The target is an OmpA-like domain-containing protein from the Bacteroidota/Chlorobiota group.

Target sequence: MLRLAPIEVGQVVRLNNIFFEFGKATLLPESYPELDRTAEFLKNNPSVQIEVSGHTDNVGSEGFNQKLSQSRAQSVADYLVTKGVNTNRMSVMGYGMARPVAFNTDEEGRAMNRRVEFKVLKMDK

Starting minibinder sequence: SEQEEALDVFEKEYYQFRYNYRYVLRKVIRAGRETDSERRILKFLVRMMKEFKRMYREVAAAQ

Predicted structure:
């Protein structure tokens, strides 16, 4: 369960347990519990607008990774729409391998870089 | 090539599932028990790792 004490503009949240078919942007149903919780958070905080972003490790070409991460972030956003989140509350970005959070030199770091996040872009009080 | 990039993507996706599997398994062993959700996730991760091996062999054999 995502635990966000006060919501702040610029806050970045890593989504855990988001799974895709190998090499595709198709969400696997095992992703739905995390995404359902994300949808509930957004519905309970209707003024929040987010960026959904996809990220990869450095394996594969930059262009392939950018396209894959974009499509995957879009699939996440599309799922949230099916759960009642308006599209105007979300922007979608695939950053490919451009925004690492760990070194890509070992599997632990690469696993940390393979992620979907959301970032709070704005909110009303 | 697109085939080489697909094989690289398959391989890094497998490592993600293996990393998650090892992580959950260590938690279960340390706790001395598994929850129902941990059991489901472990079964899912095993299924995905088996599916990777099947798909990888098919792609490699087409080379």
């Amino acid at each position: 369960m995502l635990r966000l004490a006060p919501i702040e503009v610029g806050q970045v949240v890593r989504l855990n347990n988001i799974f895709f078919e190998f090499g595709k942007a198709t969400l696997l149903p095992e992703s739905y519990p995390e995404l359902d919780r994300t949808a509930e958070f957004l519905k309970n905080n209707p003024s929040v607008q987010i960026e959904v972003s996809g990220h990869t490790d450095n394996v594969g070409s930059e262009g392939f990774n950018q396209k894959l991460s974009q499509s995957r972030a879009q699939s996440v956003a599309d799922y949230l729409v099916t759960k009642g989140v308006n599209t105007n509350r979300m922007s979608v970005m695939g950053y490919g391998m451009a925004r690492p959070v760990a070194f890509n030199t070992d599997e632990e770091g690469r696993a940390m870089n393979r992620r979907v996040e959301f970032k709070v872009l704005k909110m009303d009080k | 090539s697109e085939q080489e990039e697909a094989l690289d993507v398959f391989e890094k996706e497998y490592y993600q599932f293996r990393y998650n599997y090892r992580y959950v398994l260590r938690k279960v062993i340390r706790a001395g028990r598994e929850t129902d959700s941990e059991r489901r996730i472990l079964k899912f991760l095993v299924r995905m790792m088996k599916e990777f091996k099947r798909m990888y062999r098919e792609v490699a054999a087409a080379q």

All structures and changes in binding described here are computed predictions, not measurements.

How does the mutant F10I+K50R compare with the starting sequence?

Prediction: The modelled interface deteriorates. In the parent sequence, binder Phe10 rests against target Phe22, while binder Lys50 has no steady partner. The mutant cannot be placed reliably on the target, so the contacts offer no explanation and neither mutation can be singled out.

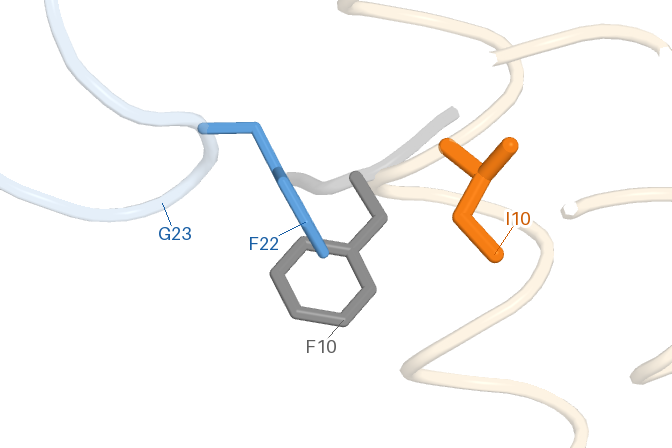
F10I beside target Phe22 and Gly23, with the old side chain gray, the new one orange and target residues blue. Dashes in these pictures mark polar contacts in a single prediction; a bond that most other predictions lack is treated as absent in the text.

What does E5Y do near the start of the binder's first helix?

Prediction: Expected affinity hardly changes. Binder Glu5 hydrogen-bonds to target Ser61 and touches target Phe64, whereas tyrosine keeps only the latter contact. The hydrogen bond seems to contribute little, and the parent sequence stays.

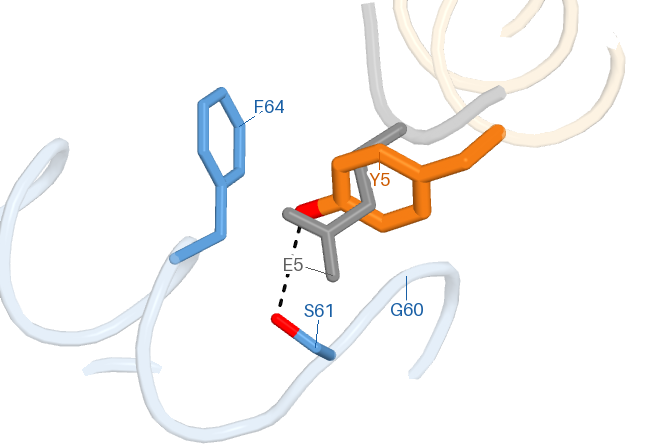
E5Y with target Gly60, Ser61 and Phe64.

What follows from V9P+R47A, one mutation in each helix?

Prediction: The pair is expected to reduce affinity and is dropped. Binder Val9 lies against target Phe64, and binder Arg47 forms a salt bridge with target Glu30. Proline may distort the helix and alanine cannot form that bridge, but the mutant's placement is uncertain and either could be responsible.

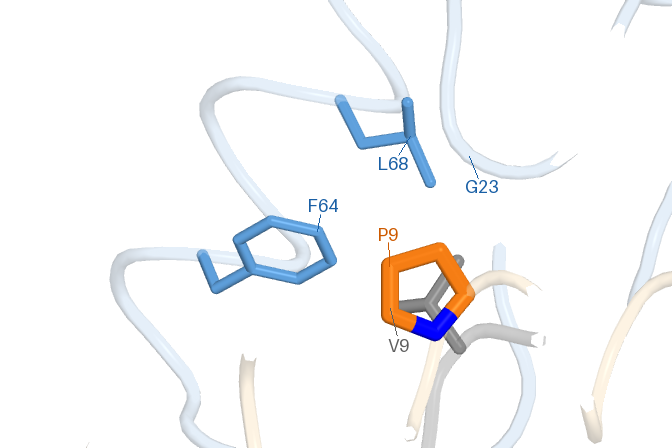
V9P with target Gly23, Phe64 and Leu68.

How does Y23R+E51K fare?

Prediction: The modelled interface improves greatly, and this mutant becomes the parent sequence. Binder Tyr23 has no steady contact, but the long, polar arginine reaches target Asn16 and hydrogen-bonds to target Asn17. Binder Lys51 lies against target Phe22, which the glutamate only grazes. Elsewhere, binder Gln16 gains hydrogen bonds to the backbone of target Ala111 and Arg114, while binder Glu5 loses its bond to target Ser61. Either mutation, or both, may supply the gain.

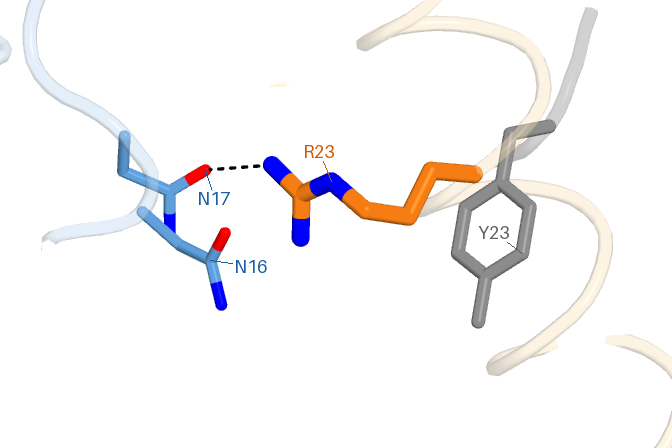
Y23R with target Asn16 and Asn17.

What happens when F10I is made alone in this parent sequence?

Prediction: Modelled binding is about the same, so binder Phe10 stays. The smaller isoleucine only brushes target Phe22. Binder Lys12 also loses its hydrogen bond to the backbone of target Val59, and binder Glu13 its salt bridge to target Arg72. The contacts do not explain why these losses cost so little.

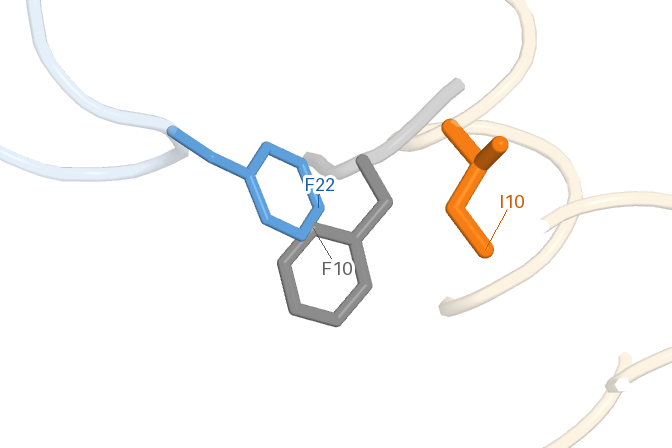
F10I with target Phe22.

What is the effect of introducing two methionines, E13M+F44M?

Prediction: The modelled interface deteriorates sharply, and the pair is discarded. Binder Glu13 touches target Phe22 and pairs with target Arg72, while binder Phe44 covers target Phe19, Leu28 and Glu30. Removing the charge at position 13 is a plausible cause, but this mutant gives no dependable pose and does not separate the mutations.

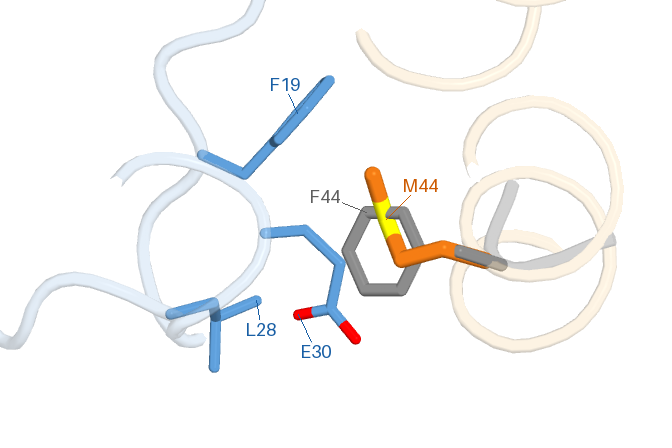
F44M, laid onto the parent's pose, with target Phe19, Leu28 and Glu30.

And what does F44M do by itself?

Prediction: It is expected to enhance affinity and is carried forward. Binder Met44 meets the same three target residues as phenylalanine, and its flexible chain may fit them more easily. Binder Glu13 and Arg23 gain hydrogen bonds to the backbone of target Gly23 and Asn16, respectively, and binder Phe17 trades target Phe19 for Leu28. This points to E13M as the likely source of the preceding loss.

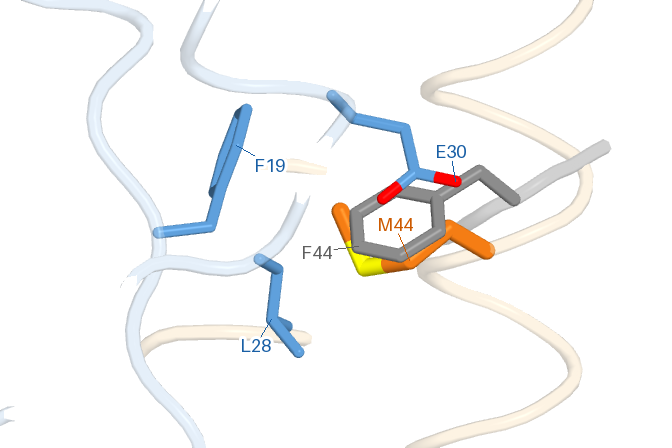
F44M with target Phe19, Leu28 and Glu30.

How does the interface respond to S37E+F52G in the second helix?

Prediction: The modelled interface improves, and both mutations join the parent sequence. Binder Ser37 scarcely reaches target Pro33, whereas glutamate rests on it and forms a salt bridge with target Arg37. Binder Gly52 gives up most of the ring's contact with target Phe22. The new charge pair is the likelier benefit, though it is not tested alone.

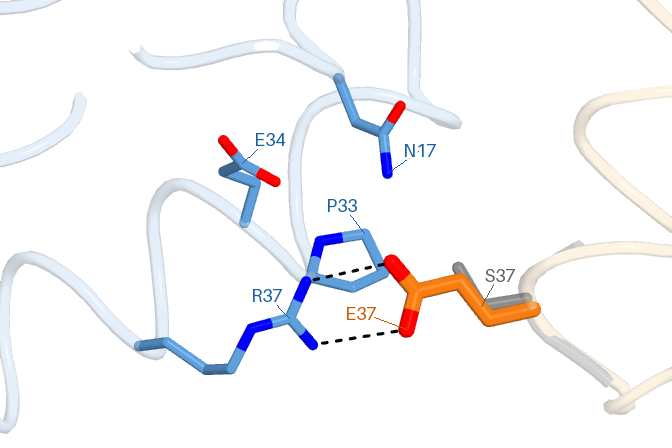
S37E with target Asn17, Pro33, Glu34 and Arg37.

What does K12S do to expected affinity?

Prediction: There is little change, and binder Lys12 is retained. The lysine forms a salt bridge with target Asp57 and hydrogen-bonds to target Asn65 and the backbone of target Val59. Serine still touches Val59 and instead hydrogen-bonds to target Asp57 and Arg114, which may compensate.

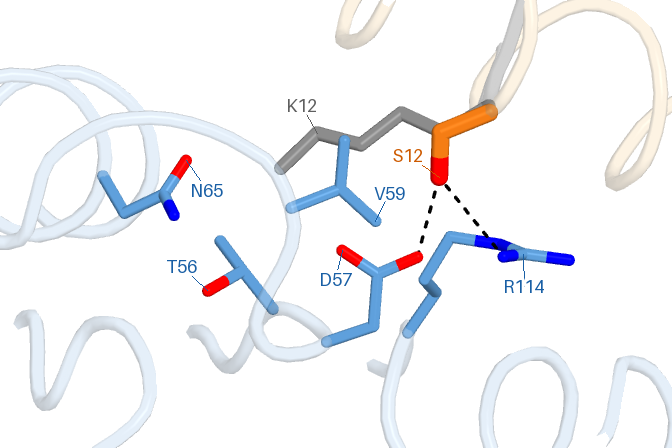
K12S with target Asp57, Val59, Asn65 and Arg114.

What about E5Q+K12D, which removes one charge and reverses another?

Prediction: Modelled binding holds level, and neither mutation is kept. Binder Gln5 loses the glutamate's already faint contacts. Binder Asp12 sits near the like charges of target Asp57 and Glu107 but forms a salt bridge with target Arg114. Because this patch carries both charges, attraction may offset repulsion.

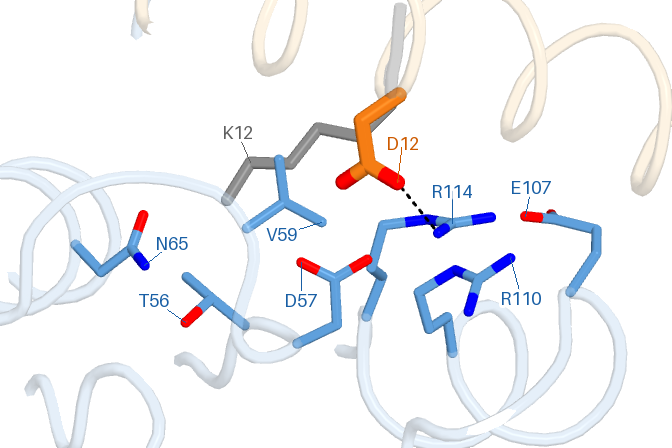
K12D with target Asp57, Val59, Glu107 and Arg114.

Does the charge reversal R54E matter?

Prediction: The modelled interface is essentially unchanged, so binder Arg54 remains. Neither side chain makes a lasting contact with the target, which probably explains the tolerance.

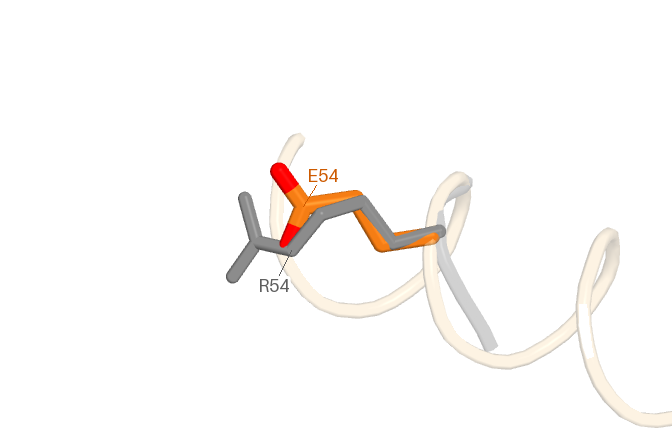
R54E, with no target residue close enough to be drawn.

What comes of adding a methyl group with G52A?

Prediction: Expected affinity stays much the same, and binder Gly52 is kept. Alanine restores packing against target Phe22, but other contacts slip, including binder Val9 with target Phe64 and binder Lys12 with target Asn65. The gains and losses may cancel.

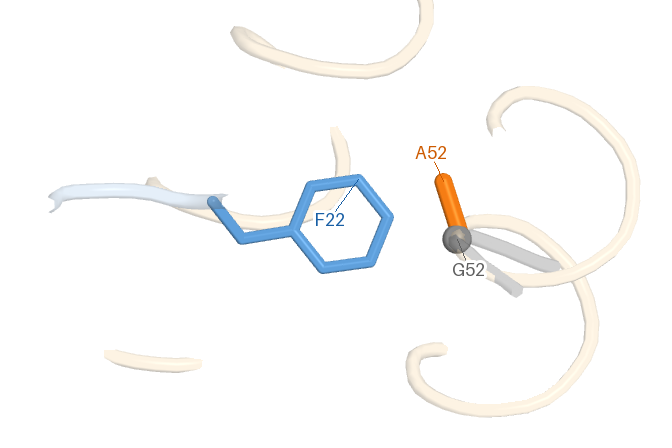
G52A with target Phe22.

How does F10I behave in the current parent sequence?

Prediction: Here it is expected to enhance affinity, and it is adopted. Binder Phe10 now only skims target Phe22, while isoleucine settles against it, the reverse of the earlier single mutant. The parent has since acquired F44M and S37E+F52G, which may have altered the fit around that ring. The value of a mutation can depend on the sequence around it.

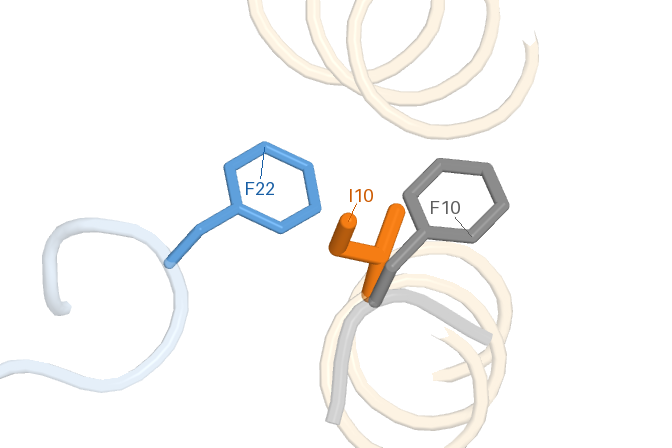
F10I with target Phe22.

What results from Q16I, which replaces a polar side chain with a hydrophobic one?

Prediction: The modelled interface deteriorates, so binder Gln16 stays. Glutamine hydrogen-bonds to the backbone of target Ala111 and to both the backbone and side chain of target Arg114. Isoleucine still touches Arg114, but its side chain cannot form these bonds, which probably accounts for the loss. Binder Ile10 also loses its packing against target Phe22.

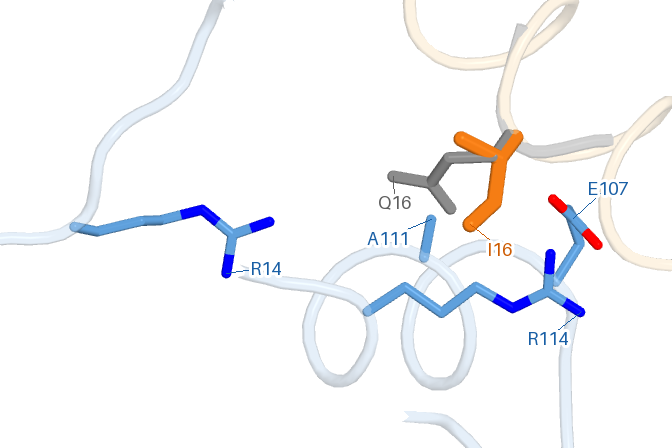
Q16I with target Arg14, Glu107, Ala111 and Arg114.

How does F17L compare with the parent sequence?

Prediction: The two are about equal in modelled binding, and binder Phe17 remains. Its ring touches target Phe22 and Leu28, while leucine keeps only Phe22. Binder Glu5 meanwhile regains contact with target Ser61 and Phe64. An aromatic ring does not appear essential here.

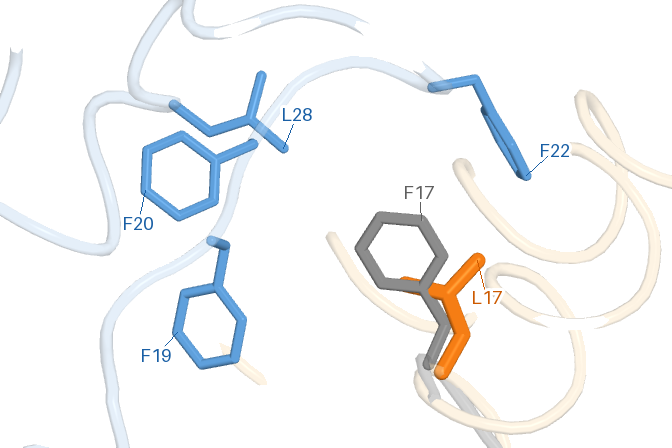
F17L with target Phe19, Phe20, Phe22 and Leu28.

What do two asparagines, R22N+M48N, do?

Prediction: No appreciable shift in affinity is expected, and the parent sequence stands. Binder position 22 has no steady contact with either side chain. Binder Met48 spans target Glu21, Phe22 and Leu28, whereas asparagine reaches only Phe22, and binder Lys51 loses its salt bridge to target Glu21. Why these losses are tolerated is unclear from the contacts.

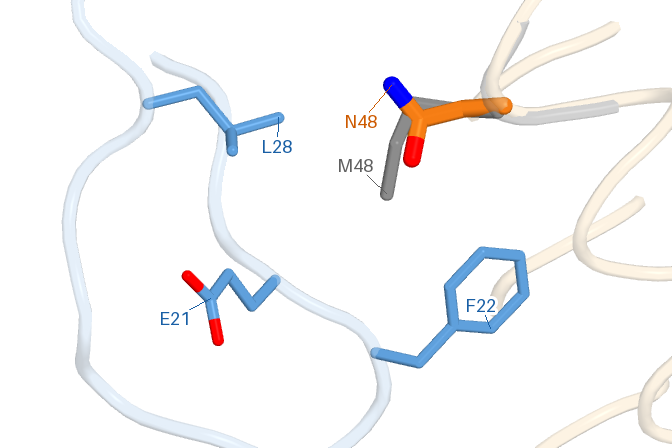
M48N with target Glu21, Phe22 and Leu28.

The best design overall carries F10I+Y23R+S37E+F44M+E51K+F52G. Its interface is modelled with confidence, and it is predicted to bind far better than the starting sequence.

Final sequence: SEQEEALDVIEKEYYQFRYNYRRVLRKVIRAGRETDEERRILKMLVRMMKKGKRMYREVAAAQ

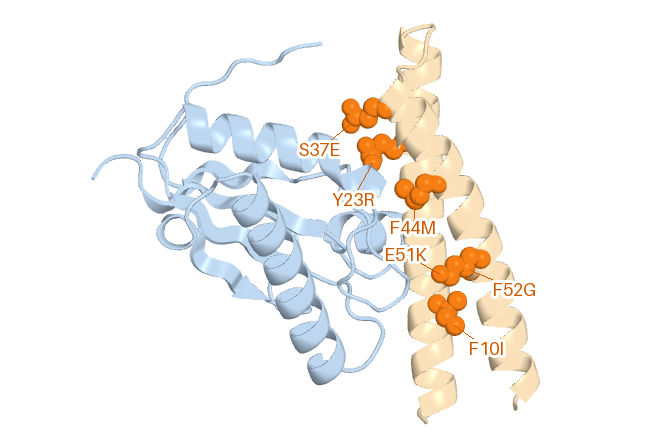
The whole final complex, with the target pale blue, the binder pale orange and side chains that differ from the start as orange spheres.

The predictions favor a binder that surrounds target Phe19, Phe22 and Leu28 with largely hydrophobic side chains. Binder Ile10, Phe17, Met48 and Met55 gather around target Phe22, while binder Ile41, Met44 and Leu45 cover target Phe19. Large rings are not always preferred: methionine outperforms phenylalanine at binder position 44, isoleucine does so at 10 in the later parent, leucine suffices at 17, and glycine or alanine serves at 52.

Around this core, they favor polar side chains that reach a partner. Binder Gln16 bonds to target Ala111 and Arg114, and binder Glu13 pairs with target Arg72. Binder Arg23, Glu37 and Lys51 meet target Asn17, Arg37 and Glu21, respectively, although the evidence for these three and for Glu13 comes from double mutants. Binder positions 5, 12, 22, 48 and 54 tolerate the replacements tried. The changes to avoid are isoleucine at position 16, probably the loss of glutamate at 13, and proline at 9 together with alanine at 47.